# Mutating an antibody Fv against the E. coli repressor of dicB

The starting design was an antibody Fv modelled against a helix and several loops of the Escherichia coli repressor protein of division inhibition gene dicB.

Target sequence: MLKTDALLYFGSKTKLAQAAGIRLASLYSWKGDLVPEGRAMRLQEASGGELQYDPKVYDEYRKTKRAGRLNNENHS

Starting design, numbered sequentially along each chain: VH: EVQLVQSGAEVKKPGSSVKVSCKASGYNIDVFKLHWVRQAPGQGLEWIGEIRAYSGSTKYNQKFKDRATLTVDKSTSTAYMELSSLRSEDTAVYYCARQRTVSYYYGMGVWGQGTLVTVSS VL: DIQMTQSPSSVSASVGDRVTITCKASQSISDYLAWYQQKPGKSPKLLIYKGNNLQSGVPSRFSDSGSGTDFTLTISSLQPEDFATYFCQQTLSLPATFGGGTKVEIK

Structure prediction before any mutation:
């Protein structure tokens, strides 16, 4: 789950933080291109399934350390 | 309700261009990628390309890269597919389709009704 | 590019029959597969996506099995409204590629 896709879906950082169940200040600590894996299921539920958590995306990200390439080139 | 409504059927001569419209409603067009897919009479489905309206970012099937142009007018929530240098083998029904989710991995959940483009001499 | 090979090209069946349609990918696509139903003069309709997930409103008689390269769509008891053409699509990578289709016809 790309941070940019989640931000675009919810429309603002405030709305994204609310959907993830965190304070806005905590959102600014998010590193890399992916939503933290521990928050992805909550965002899936908050989006009615229109954002999807896929564990394979996170497994591959940890393997390659090129999350932006993984999400854009493998698509989806 | 999420809907994709396409422009009407067109009859074109070889060598001309066609521009098919796809008006999106019931969702924010910026959030989801739109795909264009065609189907020749009695044939299977062939992907033309995709566009994300927010960025204008496009990706094309290599077969169509030099002839197809995908655009979006955000003010009208309308996507366009233009195909140039038309040939008789371009006769097909052209569909716009939205991904089921923000991710491509989950298929194309919403389809336009299709636009028949007939290319005849 | 990932090629999708679908078989059979057509099947003749009666209401109540079990129908199976196969789809083979030219390389492993894990479980990144979708199935579509298309009736004459209509656009495709998503039936099943990634890992045998039914789209909302799709009857439970539709199921997918397989992983890797070989996948099977099953209609456990064919209904009159199921006479249509069915397509698979790999959803792993671009370009999007589809199977050639399977027409399910009344016997």
């Amino acid at each position: 789950m790309l941070k940019t896709d989640a931000l675009l879906y919810f429309g603002s950082k405030t709305k994204l933080a609310q959907a993830a169940g965190i304070r806005l200040a905590s959102l600014y600590s998010w590193k890399g291109d992916l939503v933290p894996e521990g928050r992805a299921m909550r965002l899936q539920e908050a989006s009615g399934g229109e954002l999807q958590y896929d564990p394979k995306v996170y497994d591959e990200y940890r393997k390659t350390k090129r999350a932006g390439r993984l999400n854009n080139e493998n698509h989806s | 309700e999420v809907q994709l409504v396409q422009s009407g059927a067109e009859v074109k001569k070889p060598g001309s261009s066609v521009k098919v419209s796809c008006k999106a409603s019931g969702y924010n067009i910026d959030v989801f990628k739109l795909h264009w897919v065609r189907q020749a009479p009695g044939q299977g489905l062939e992907w033309i390309g995709e566009i994300r309206a927010y960025s204008g970012s496009t990706k094309y099937n290599q077969k169509f890269k030099d002839r197809a142009t995908l655009t979006v007018d955000k003010s009208t929530s309308t996507a366009y597919m233009e195909l140039s240098s038309l040939r008789s083998e371009d006769t097909a029904v052209y569909y716009c389709a939205r991904q089921r989710t923000v991710s491509y991995y989950y298929g194309m959940g919403v389809w336009g009704q299709g636009t028949l483009v007939t290319v005849s001499s | 590019d990932i090629q999708m090979t679908q078989s059979p090209s057509s099947v003749s069946a009666s209401v109540g029959d079990r129908v199976t349609i196969t789809c083979k990918a030219s390389q492993s696509i894990s479980d990144y597969l979708a199935w579509y139903q298309q009736k004459p003069g209509k656009s495709p309709k998503l039936l099943i996506y990634k890992g045998n997930n039914l789209q909302s409103g799709v009857p439970s008689r539709f199921s997918d099995s397989g992983s890797g390269t070989d996948f099977t769509l099953t209609i456990s008891s064919l209904q009159p409204e199921d006479f249509a053409t069915y397509f698979c699509q790999q959803t792993l990578s671009l370009p999007a590629t589809f199977g050639g289709g399977t027409k399910v016809e009344i016997k």

The heavy chain covered the target's helical Asp5, Leu8 and Tyr9, its Glu50 to Gln52 loop, and its tail at His75. The light chain mainly met target Asp54 and Lys56. All structures and effects here were predicted, and none was measured. Each mutant was built on the template, the best design up to that point.

## Heavy-chain Val31 to Phe and Tyr105 to Leu

Val31 rested against target Tyr9, and Tyr105 against target Val57 and Ser76. With Phe and Leu in their places, predicted binding was greatly diminished. The mutant could not be placed reliably, and the pairing left the cause unresolved.

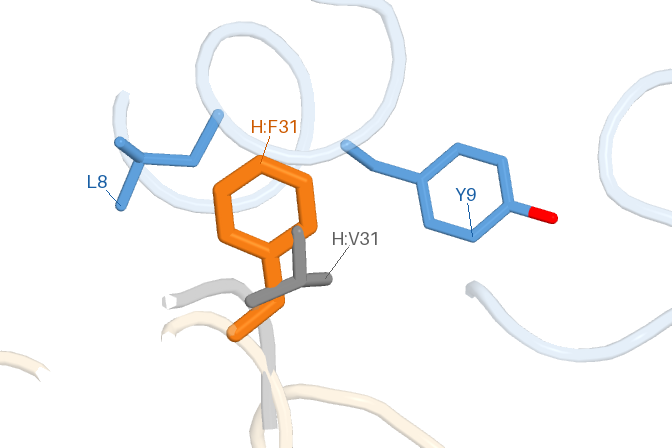
Heavy-chain Val31 to Phe beside target Leu8 and Tyr9, with the old side chain gray, the new one orange and target residues blue. Dashes in these pictures mark polar contacts in a single prediction; the discussion ignores those that don't recur across predictions.

## Heavy-chain Arg100 to His

Arg100 only grazed target Gly49 and Gln52. Compared with the template, His was predicted to reduce affinity. It held no steady contact, although heavy-chain Phe32 gained packing with target Tyr9. Arginine's charge may have suited this acidic neighbourhood.

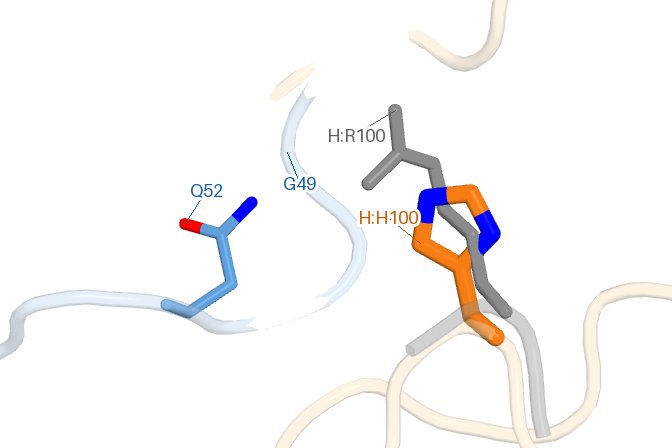
Heavy-chain Arg100 to His near target Gly49 and Gln52.

## Heavy-chain Tyr105 to Pro

Tyr105 lay against target Val57 and Ser76. Proline left modelled affinity about as it was. It made no lasting contact, and the pose shifted. Light-chain bonds to target Asp54 and Lys56 disappeared, perhaps offset by new heavy-chain contacts with target Asp5 and Tyr9.

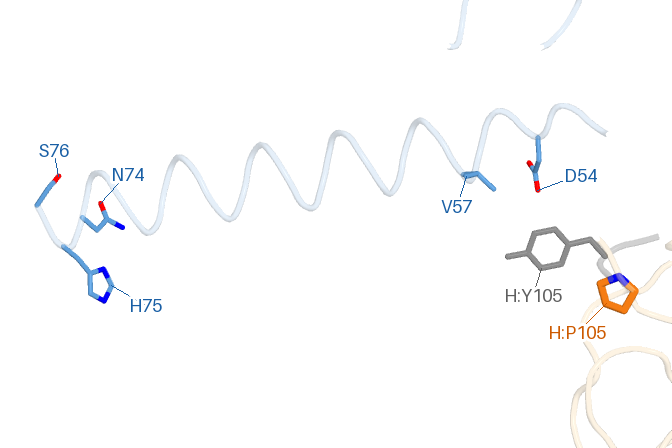
Heavy-chain Tyr105 to Pro among target Asp54, Val57 and Asn74 through Ser76.

## Heavy-chain Val31 to Thr and light-chain Ser30 to Glu

Val31 touched target Tyr9, while Ser30 hydrogen-bonded to target Lys56. Thr and Glu together made an expected poorer binder than the template. Thr31 added a hydrogen bond to the target's Leu8 backbone, and Glu30 formed a salt bridge with Lys56. However, the pose moved, breaking the bonds from light-chain Asp31 and Tyr32 to target Lys56 and Asp54, respectively. Those losses may have outweighed the gains.

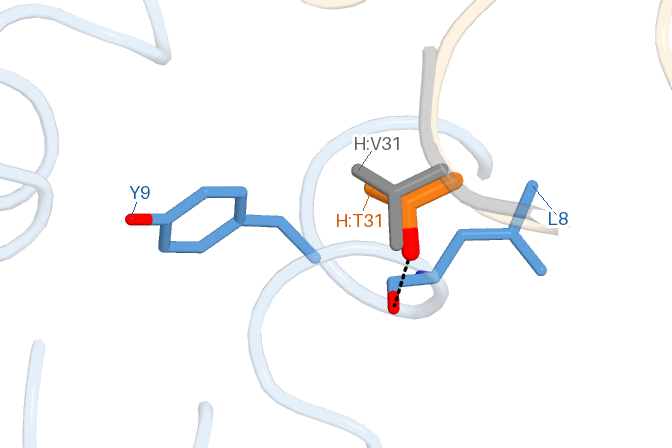
Heavy-chain Val31 to Thr beside target Leu8 and Tyr9.

## Heavy-chain Tyr104 to Gly and light-chain Ser93 to Glu

Tyr104 brushed target His75, and Ser93 brushed target Asn74. The pair of mutations was a predicted improvement, and this mutant became the template. Neither new residue steadily touched the target, but in the shifted pose heavy-chain Phe32, Arg100 and Ser103 engaged target Tyr9, Gln52 and Asp5, respectively. Small, flexible glycine may have let CDR-H3 settle closer, though neither mutation was tested alone.

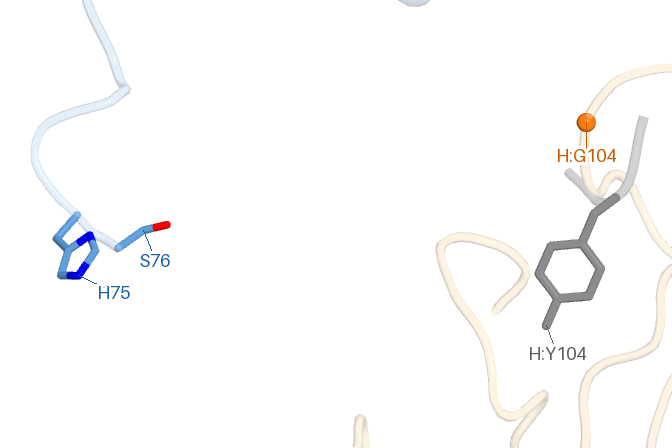
Heavy-chain Tyr104 to Gly near target His75 and Ser76.

## Light-chain Tyr32 to Lys

Tyr32 hydrogen-bonded to target Asp54 and leaned on target Lys56. In the Lys mutant, computed binding was roughly preserved. Lys32 found no stable partner, and the pose shifted, shedding heavy-chain contacts with target Asp5, Gln52 and Asp54. The contacts did not explain this tolerance.

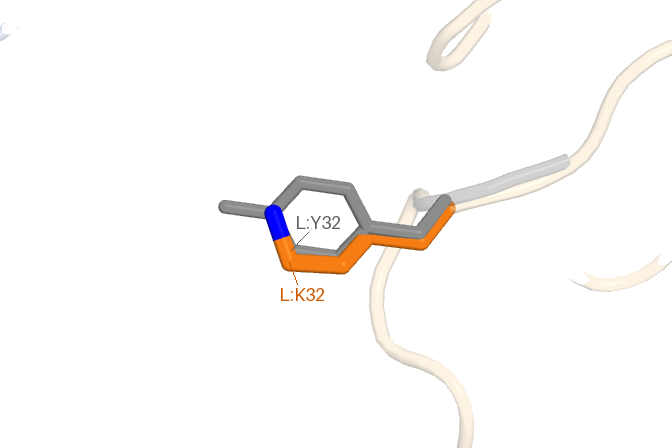
Light-chain Tyr32 to Lys, with the old binder laid onto the new pose.

## Heavy-chain Asp30 to Asn

Asp30 scarcely reached target Leu8. Relative to the template, Asn was predicted to preserve affinity, and it was not kept. It touched Leu8 just as lightly, suggesting that the charge mattered little. Elsewhere, hydrogen bonds to the target's tail appeared, while heavy-chain Tyr106 lost packing with target Asp54.

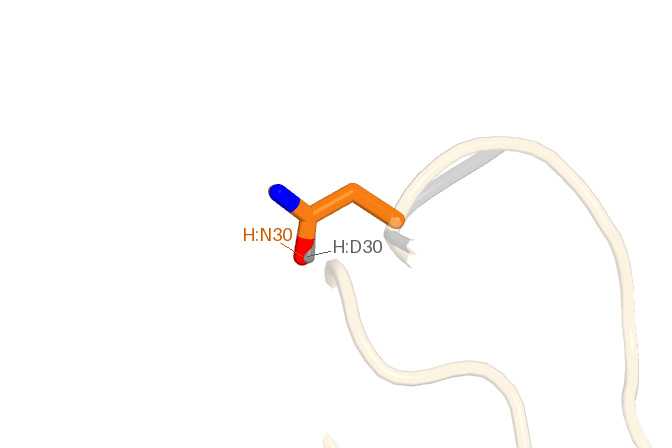
Close-up of heavy-chain Asp30 to Asn.

## Heavy-chain Arg98 to Asn and light-chain Tyr32 to Glu

Arg98 formed a salt bridge with target Glu50, and Tyr32 contacted target Asp54 and Lys56. These mutations sharply weakened predicted affinity. No dependable pose emerged. Losing the salt bridge was a plausible cause, but Glu32 might also have repelled Asp54.

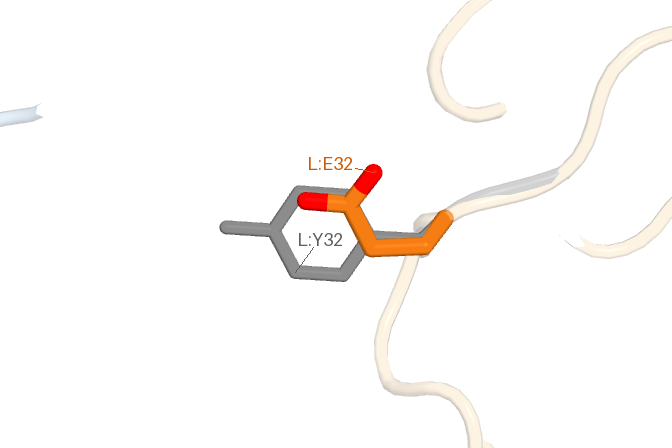
Light-chain Tyr32 to Glu, with the old binder superimposed on the new pose.

## Heavy-chain Thr101 to His and Ser103 to Val

Thr101 sat against target Glu50 and Gln52, while Ser103 hydrogen-bonded to target Asp5. His and Val gave a far poorer predicted binder than the template, with no trustworthy placement. Histidine may have crowded the loop, and valine lacked a hydroxyl for Asp5, so either could have contributed.

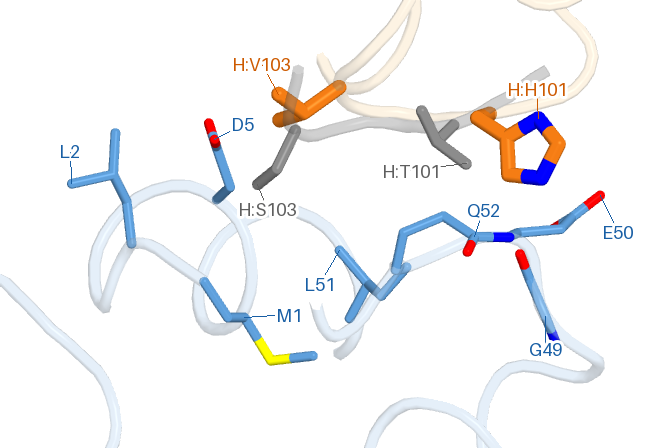
Heavy-chain Thr101 to His and Ser103 to Val, with target residues including Asp5, Glu50 and Gln52.

## Heavy-chain Val31 to Phe

In this template, Val31 nestled against target Leu8 and Tyr9. Phe alone was a large predicted setback. The pose became uncertain, probably because the ring was too bulky to fit against the helix. That could also explain the earlier double mutant containing Phe31.

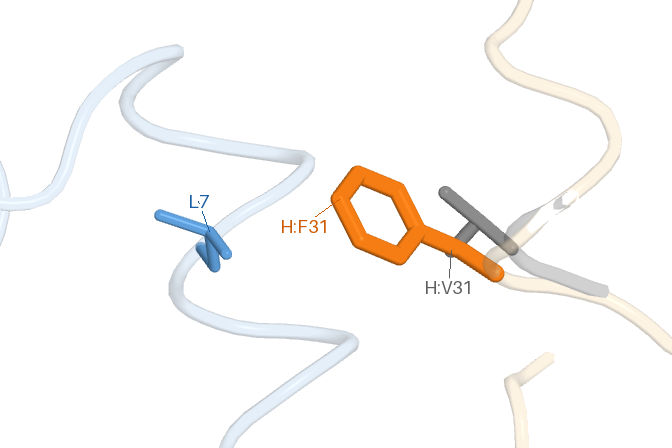
Heavy-chain Val31 to Phe near target Leu7, with the old binder laid onto the new pose.

## Heavy-chain Ser103 to Lys

Ser103 touched and hydrogen-bonded to target Asp5. In the Lys mutant, modelled binding was diminished. Lys103 formed a salt bridge with Asp5 and reached target Asn72 and Asn74. As the pose shifted, however, heavy-chain Arg100 and Tyr106 lost their bonds to target Gln52 and Asp54, possibly costing more than the bridge supplied.

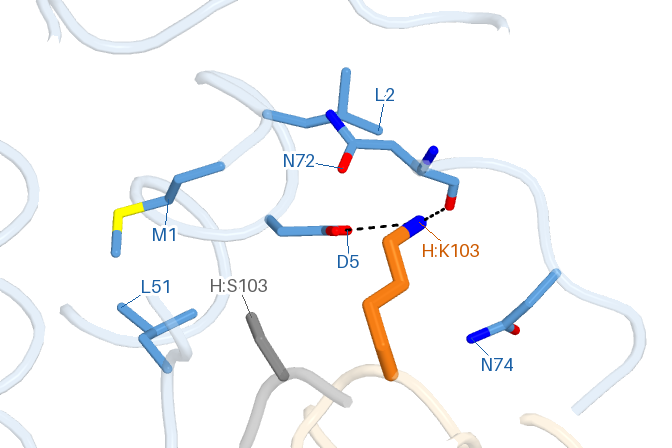
Heavy-chain Ser103 to Lys, with target residues including Asp5, Asn72 and Asn74.

## Heavy-chain Lys33 to Tyr

Lys33 had initially bonded to target His75 but held no steady contact in this template. Tyr was predicted to enhance affinity and was carried forward. Its ring lay against target Arg69 and His75, plausibly giving the tail a broad surface to settle on. Heavy-chain Glu50 and light-chain Leu92 gained hydrogen bonds to that tail, although light-chain Lys50 lost its salt bridge with target Asp54.

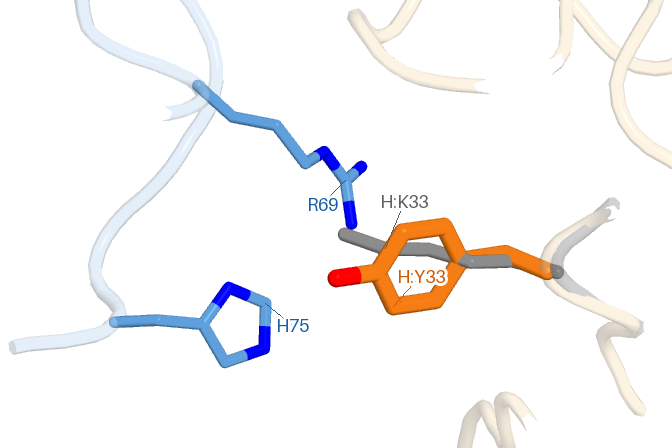
Heavy-chain Lys33 to Tyr beside target Arg69 and His75, with the old binder overlaid on the new pose.

## Heavy-chain Tyr33 to Ser

Tyr33 now supported target Arg69 and His75. Serine weakened computed affinity. Both contacts vanished, along with the newly gained hydrogen bonds to the tail. Together with the Lys33 result, this suggested that the ring's size mattered, and that a hydroxyl on a short side chain was no substitute.

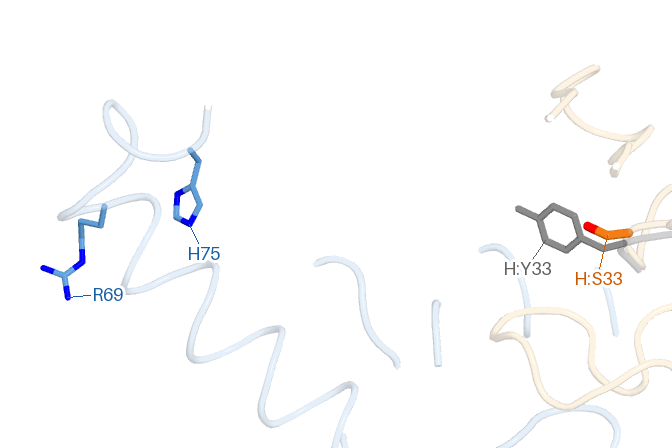
Heavy-chain Tyr33 to Ser beside target Arg69 and His75.

## Heavy-chain Ser103 to Arg and light-chain Ala96 to Leu

Ser103 hydrogen-bonded to target Asp5 and touched target Arg69, while Ala96 had no regular target partner. The pair was a predicted improvement and was kept. Arg103 formed a salt bridge with Asp5, hydrogen-bonded to the target backbone at Asn72 and Glu73, and lay against target Leu2, Asn74 and His75. Its branched guanidinium group may have linked helix and tail better than lysine's single amine had. However, Tyr33 was now present, and Leu96 could have helped without steadily touching the target.

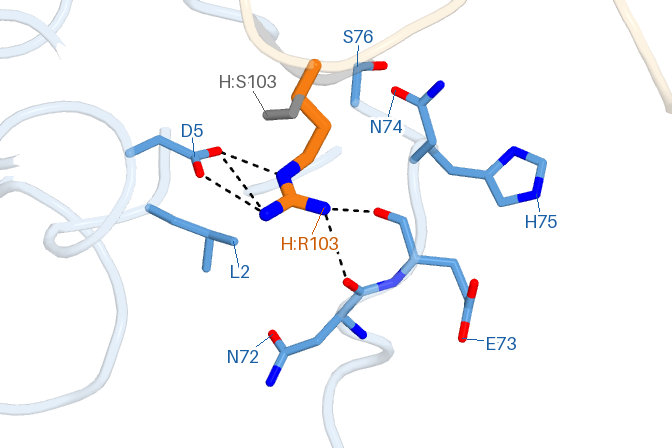
Heavy-chain Ser103 to Arg among target Leu2, Asp5 and Asn72 through Ser76.

## The final design and what the predictions favored

The best design overall: VH: EVQLVQSGAEVKKPGSSVKVSCKASGYNIDVFYLHWVRQAPGQGLEWIGEIRAYSGSTKYNQKFKDRATLTVDKSTSTAYMELSSLRSEDTAVYYCARQRTVRGYYGMGVWGQGTLVTVSS VL: DIQMTQSPSSVSASVGDRVTITCKASQSISDYLAWYQQKPGKSPKLLIYKGNNLQSGVPSRFSDSGSGTDFTLTISSLQPEDFATYFCQQTLELPLTFGGGTKVEIK

It carried heavy-chain Tyr33, Arg103 and Gly104 with light-chain Glu93 and Leu96. It was predicted to bind far better than the start, with moderate confidence in the interface.

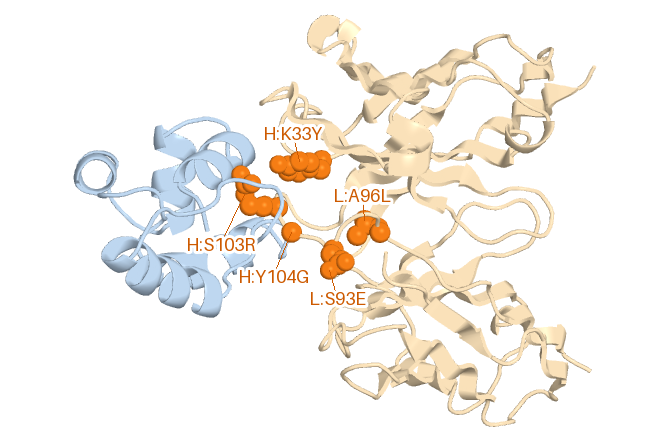
The final complex, with the target pale blue, the binder pale orange and side chains that differ from the start as orange spheres.

The predictions favored an interface carried by the heavy chain. Against the target's Leu8 and Tyr9, that meant compact, nonpolar Val31 alongside aromatic Phe32 and Tyr54. Heavy-chain arginines met the target's acids, with Arg52 and Arg103 at Asp5 and Arg98 at Glu50, while small heavy-chain Thr101 and Val102 fitted the neighbouring loop. The target's tail was best served by aromatic heavy-chain Tyr33, with heavy-chain Glu50, Gln99 and Gly104 hydrogen-bonding to target Asn74.

In the heavy chain, the predictions disfavored Phe31, Ser33, His100 and Lys103, and, as parts of double mutants, Thr31, Asn98, His101 and Val103. An added salt bridge was not enough by itself to favor a design when the pose lost contacts elsewhere.